Editing a minibinder against a Synechococcus DM13 family protein

The target was an electron transfer DM13 family protein from unclassified Synechococcus, possibly a single domain of it.

Target sequence: MDGVWVTPMLQRTSLAAAALGLSLIPLQACAQPIQRSGRFLAAEHPAAGEVRLEQRNGNATLVFSQDFRTTDQAPDLFVVVSPMAMPLENSPAPAYPLTPGTFRVVAPLKATSGSQRYGLPADLKTSEQRSVLIWCRQYNATMSWAQLE

Starting binder sequence: SEEEAVERAKELVEKQKELLEEAREAKENGELKELKKLKEHIRLAHNAIRNLASQYPDNETMKEYLKTAKELVKEVEKIVKELEEIVKEEEEQ

Computed backbone of the complex, before any changes:
Amino acid sequence: MDGVWVTPMLQRTSLAAAALGLSLIPLQACAQPIQRSGRFLAAEHPAAGEVRLEQRNGNATLVFSQDFRTTDQAPDLFVVVSPMAMPLENSPAPAYPLTPGTFRVVAPLKATSGSQRYGLPADLKTSEQRSVLIWCRQYNATMSWAQLE
Amino acid sequence: SEEEAVERAKELVEKQKELLEEAREAKENGELKELKKLKEHIRLAHNAIRNLASQYPDNETMKEYLKTAKELVKEVEKIVKELEEIVKEEEEQ
């Protein structure tokens, strides 16, 4: 539905006897964080799991699902983001290399499986990022990727 | 530049040769999981060399590096198959 929680109003008082006034505790409408997400898809290797983009207090975080998995057979893996929704469309298999200057490195990959969190750089325009990739820097090869929809 | 790509391809071939030496050791030690990881690293290096060579298709030195990279992949694939046969035979006895 819409991305806004609606509230409003009032604090609850649990001590009110039935004859006294009812305090209403408003559920204030909070602006919901804009969250985009996607499933990890294979590039050079199979993948599983999902990523979502959370925004809180002006900070953006990529969150990998518990069932996240990418290859454990490649060295030097990084989490990177791209403004392209289809960043590998014109990148030749099997390596799916990335062109310098077309993506931003977020951090080294912490683990090849399981739930993980990555804070995005503050100077990055997070609304413009459309995909997340697991990238081998040493060989310029993309192992897996996800569209942020 | 073309010169930088040729130098990078040379470095990648040398890395493949180092990894192949490690693969021969892994085979001697019966370490099939480590050996398969080394094969994948050698394949990743080959794919990087192939991308570099595709940018300069008329460069004869790049063609030779790519040819060498393909041969090194075939060699580690052979080493993997040999260890797989040894492990299979041991399980059948």

All structures were computed, and every verdict on binding is a prediction drawn from those models, with nothing measured.

The starting binder served as the template, meaning the leading design on which edits were made. The first design combined R8T, L12I and E40H. In binder helix 1, R8 had hydrogen-bonded to the backbone of target Q138, and L12 had rested on target Y139. In helix 2, E40 had hydrogen-bonded to target H45 and touched Q73, close to the like charge of target E44. The design came out far behind in the prediction. H40 kept the bond to H45 and I12 still met Y139, but T8 made no lasting contact. Threonine was probably too short to reach Q138, though that loss could not be separated from the other edits.

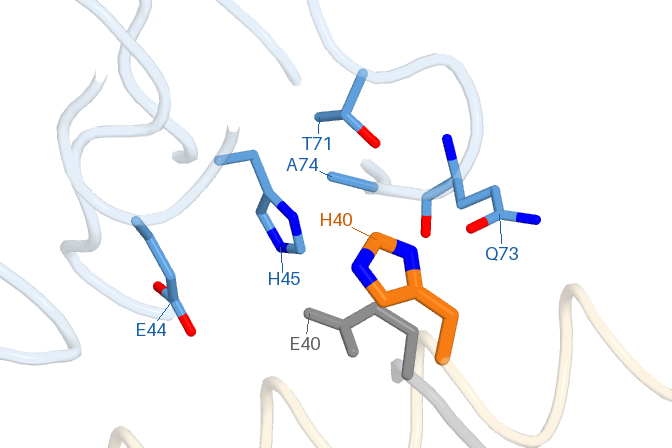
E40H near target E44, H45, T71, Q73 and A74, with the old side chain gray, the new one orange and target residues blue. Each close-up shows one of several predicted models, with close polar atoms joined by dashes; the text goes by what most predictions agree on, which may be fewer bonds.

The next design carried E40L, H41W and N51V, all in helix 2. Beside E40 and its bond to target H45, binder H41 had hydrogen-bonded to the target's Q73 backbone and lain against P75, while N51 had touched target P97. Predicted affinity was far lower. The binder could not be placed reliably, so no new contacts could be read. Stripping polar groups from this face and adding a bulky tryptophan may both have contributed.

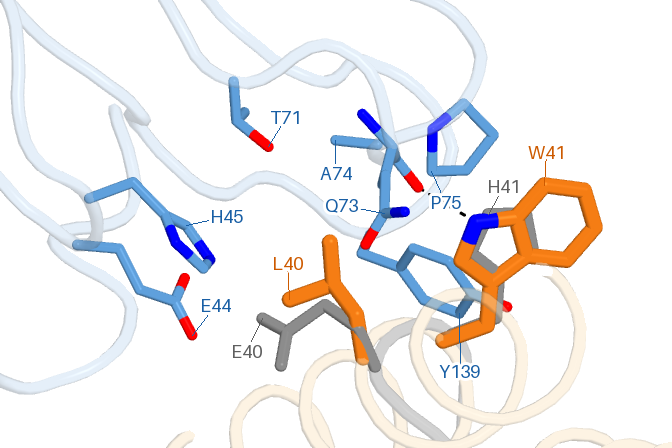
E40L and H41W with target E44, H45, T71, Q73, A74, P75 and Y139.

L19Y, E40D and R50M followed. Binder L19 had only grazed target Y139, E40 had reached target H45 and Q73, and R50 had leaned on target P94. This design ranked worse. Y19 remained marginal and M50 kept the P94 contact, but D40 touched only Q73. Aspartate, one carbon shorter than glutamate, apparently kept the negative charge without the reach to bond with H45.

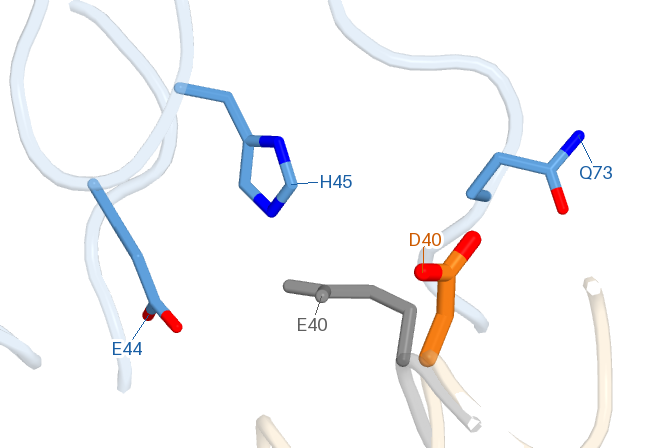
E40D with target E44, H45 and Q73.

L19F, E40K and R50N changed the same positions, where the template had a faint contact with target Y139, an acid near target E44 and an arginine against target P94. The design came out ahead in the prediction and became the template. K40 formed a salt bridge with E44, kept the hydrogen bond to H45 and lay along Q73 and A74. F19 and N50 hardly met the target. Elsewhere, binder H41 gained a hydrogen bond to target Y139, and binder N47 traded its bond to E44 for contact with target A95. Turning repulsion into attraction was a plausible source of the gain, although K40 was not tested alone.

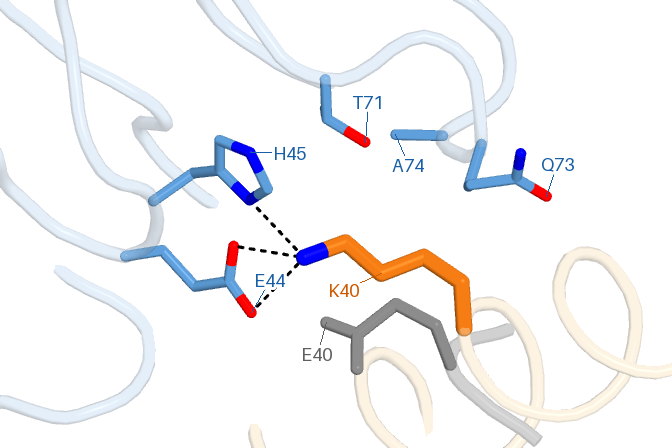
E40K with target E44, H45, T71, Q73 and A74.

K40D and A45V were then applied. Binder K40 had bonded to target E44 and H45, and the small binder A45 had sat against target Y139. The pair was expected to hurt binding badly. D40 lost both bonds and retained only Q73, while V45 still touched Y139. Binder L44 also lost contact with target E44. The short acid was again a likely liability, and the branched valine may have crowded the tyrosine.

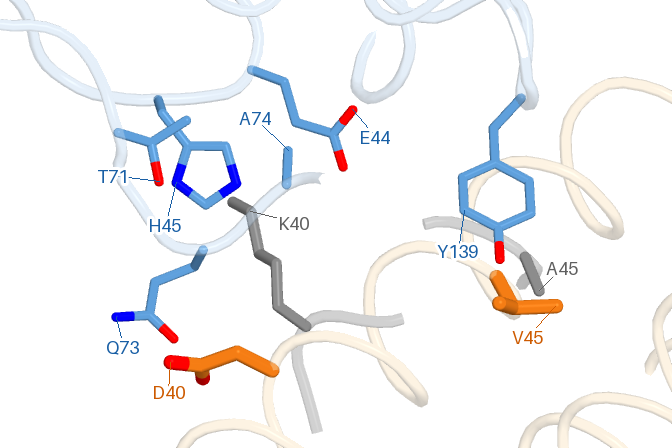
K40D and A45V with target E44, H45, T71, Q73, A74 and Y139.

Another design paired N51H with E75K. Binder N51 had touched target P97, whereas binder E75, in helix 3, had no regular partner on the target. Predicted affinity was higher, and both edits entered the template. H51 stayed against P97, K75 remained out of contact, and binder L44 lost its contact with target A74. A flat imidazole may cover a proline ring better than an amide does, but the contacts did not explain the gain, and the charge reversal could have mattered too.

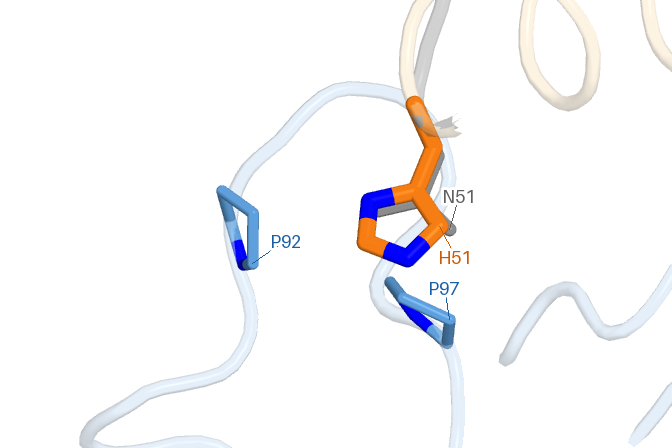
N51H with target P92 and P97.

K40D was next combined with H41R. Binder K40 had paired with target E44 and H45, and H41 had fitted against target P75 and Y139, hydrogen-bonding to the latter. The design ranked far worse, and the model gave no dependable binding arrangement. Aspartate had already appeared in poorer designs, so it was unclear how much a long, charged arginine in place of the compact ring added to the damage.

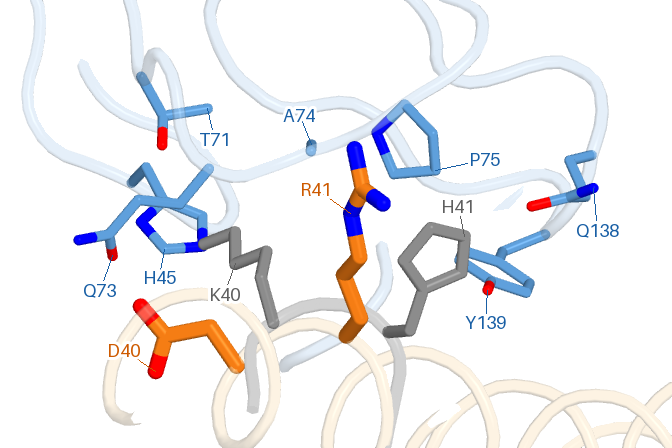
K40D and H41R with target H45, T71, Q73, A74, P75, Q138 and Y139.

K40R and L44Y altered the lysine that bridged to target E44 and the binder leucine lying between target E44 and Y139. In the prediction this design fell far behind. Y44 touched more of the target, including A74, P75 and M143, and hydrogen-bonded to H45. R40, however, only brushed H45 and Q73 and made no salt bridge. Contacts from binder K37 to target Q73 and from binder N47 to target A95 also disappeared. The larger ring may have displaced its neighbors, so that its extra contacts came at the expense of the overall fit.

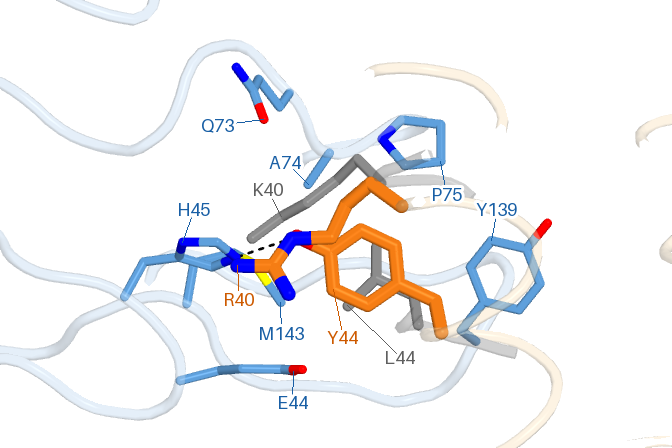
L44Y and K40R with target E44, H45, Q73, A74, P75, Y139 and M143.

R8T, L12V and A45G shortened binder side chains around one target loop. R8 had bonded to the Q138 backbone, and L12 and A45 had both touched Y139. Predicted affinity dropped sharply, with no trustworthy placement of the binder. The smaller residues probably left Y139 poorly covered, and glycine may also have loosened helix 2.

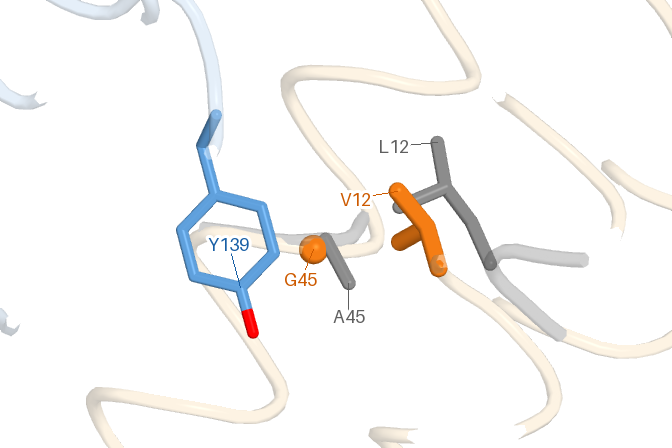
L12V and A45G with target Y139.

H41L and N47D came next. Binder H41 had contacted target P75 and bonded to Y139, and N47 had lain against target P94 and A95. These edits were expected to hurt a great deal, and the modeled complex was too uncertain to interpret. Leucine could not have supplied the histidine's hydrogen bond, and aspartate would have brought a negative charge near target E44. Either could have been responsible.

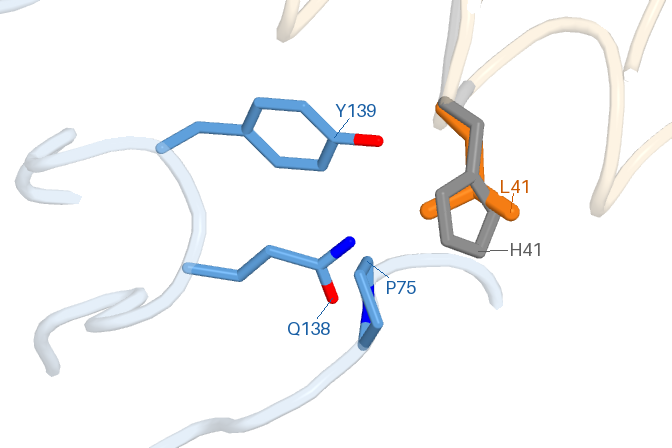
H41L, laid onto the earlier design's pose, with target P75, Q138 and Y139.

L44T, N47M and H51M ran along one face of helix 2, where the old residues had touched target E44 and Y139, P94 and A95, and P97, respectively. The design ranked far below the template. No reliable pose emerged. A small, polar threonine may have left a gap where the leucine had been, but the methionines could not be judged separately.

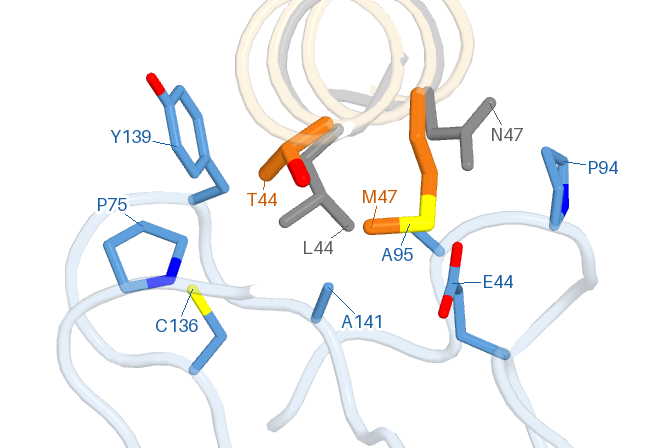
N47M and L44T, laid onto the earlier design's pose, with target E44, P75, P94, A95, C136, Y139 and A141.

R8E, L12K and K40F replaced the binder's contacts with the target's Q138 backbone, Y139 ring and E44 charge. The result was a much lower predicted affinity. E8 had no stable partner, and K12 scarcely reached Y139. F40 spread over target H45, T71, Q73 and A74 but formed neither of the lysine's bonds. The added nonpolar contact apparently could not offset the losses at both helices.

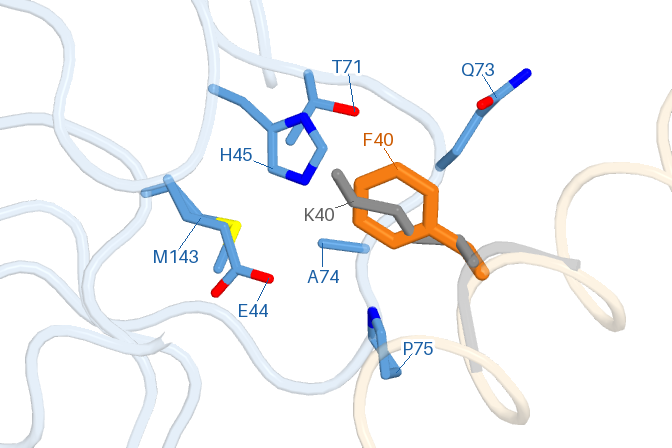
K40F with target E44, H45, T71, Q73, A74, P75 and M143.

G30R and K40E changed a binder loop glycine that lay clear of the target and the lysine bonded to target E44 and H45. The design ranked about level with the template, which was retained. R30 made no steady contact. E40 kept the H45 bond and the contacts with Q73 and A74, while binder R43 took over the salt bridge to E44 and binder N47 hydrogen-bonded to it. A positive charge at position 40 thus seemed dispensable when the side chain still reached H45 and neighbors satisfied E44.

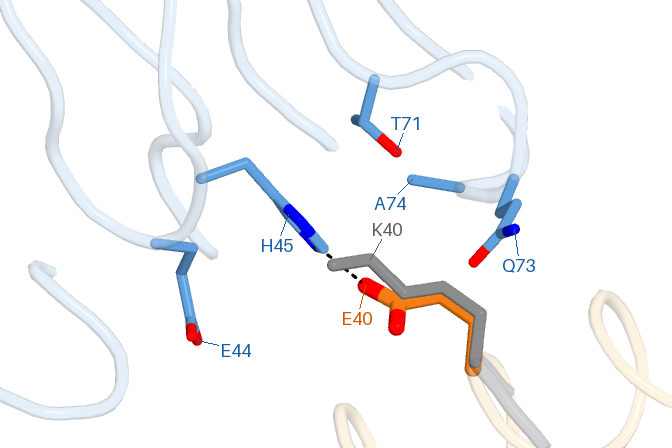
K40E with target E44, H45, T71, Q73 and A74.

R8K, K40A and N47Q were tried together. Binder R8 had bonded to target Q138, K40 to target E44 and H45, and N47 had touched target P94 and A95. This design came out well behind in the prediction, by a large margin. K8 lost the Q138 bond despite keeping the charge, and A40 touched only Q73. Q47 stayed on P94 and bonded to E44, which seemingly did not make up for the missing bonds.

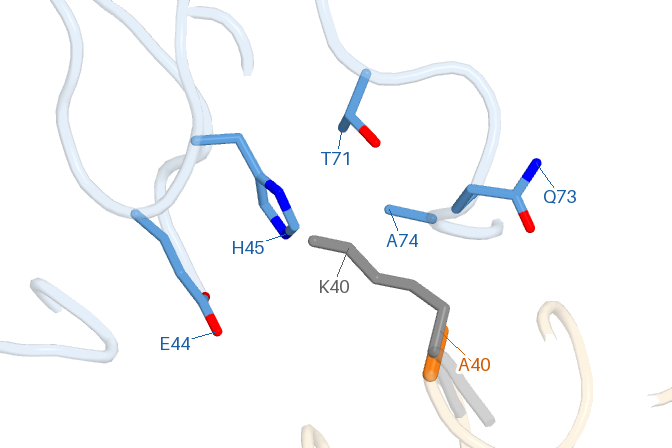
K40A with target E44, H45, T71, Q73 and A74.

K36G, K37R and N47L were also made in helix 2. Binder K36 had skimmed target Q73, K37 had rested against it, and N47 had met target P94 and A95. The set was expected to help, and it was carried forward. G36 and R37 had only faint contact with Q73, while L47 lay against P94 and A95. Binder R43 gained a salt bridge to target E44, and binder A48 came against target Y139. Leucine plausibly suited the nonpolar proline and alanine better than asparagine had, though no design isolated that edit.

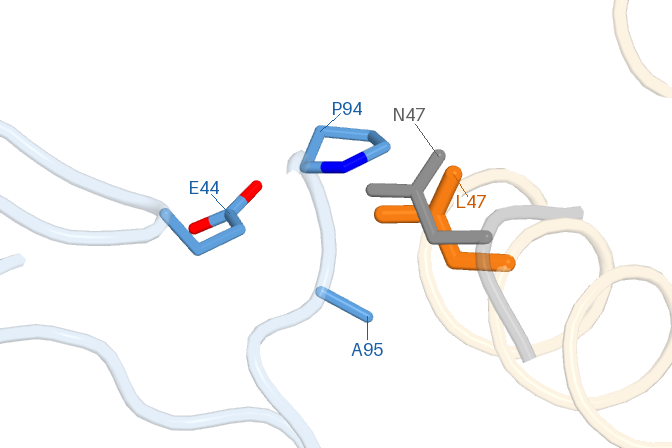
N47L with target E44, P94 and A95.

That design was the best overall. It carried L19F, K36G, K37R, E40K, N47L, R50N, N51H and E75K, ranked far better than the starting binder and had a confidently predicted interface.

Final binder sequence: SEEEAVERAKELVEKQKEFLEEAREAKENGELKELGRLKKHIRLAHLAINHLASQYPDNETMKEYLKTAKELVKKVEKIVKELEEIVKEEEEQ

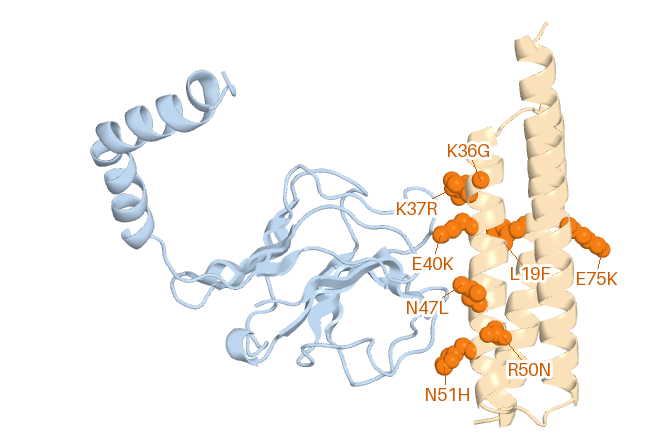
The whole final complex, with the target pale blue, the binder pale orange and side chains that differ from the start as orange spheres.

The predictions favored a binder that met the target's loops mainly with helix 2, supported by helix 1. Since edits always came in groups, the preferences at single positions remain inferences. Around target Y139, the models favored binder L12, H41 with its hydrogen bond, a medium-sized nonpolar L44 and small alanines at 45 and 48, with R8 reaching the neighboring Q138 backbone. Position 40 did best with a long, flexible polar side chain that bonded to target H45: lysine, or glutamate when R43 paired with target E44. The target's P94, A95 and P97 were well served by leucine at 47 and histidine at 51.

The predictions argued against designs that replaced R8 or H41, put tyrosine or threonine at 44, or put valine or glycine at 45. They also disfavored those with a short, aromatic or nonpolar residue at 40, or an arginine there. Extra contact from a bulky ring was not rewarded in designs that lost the polar bonds nearby.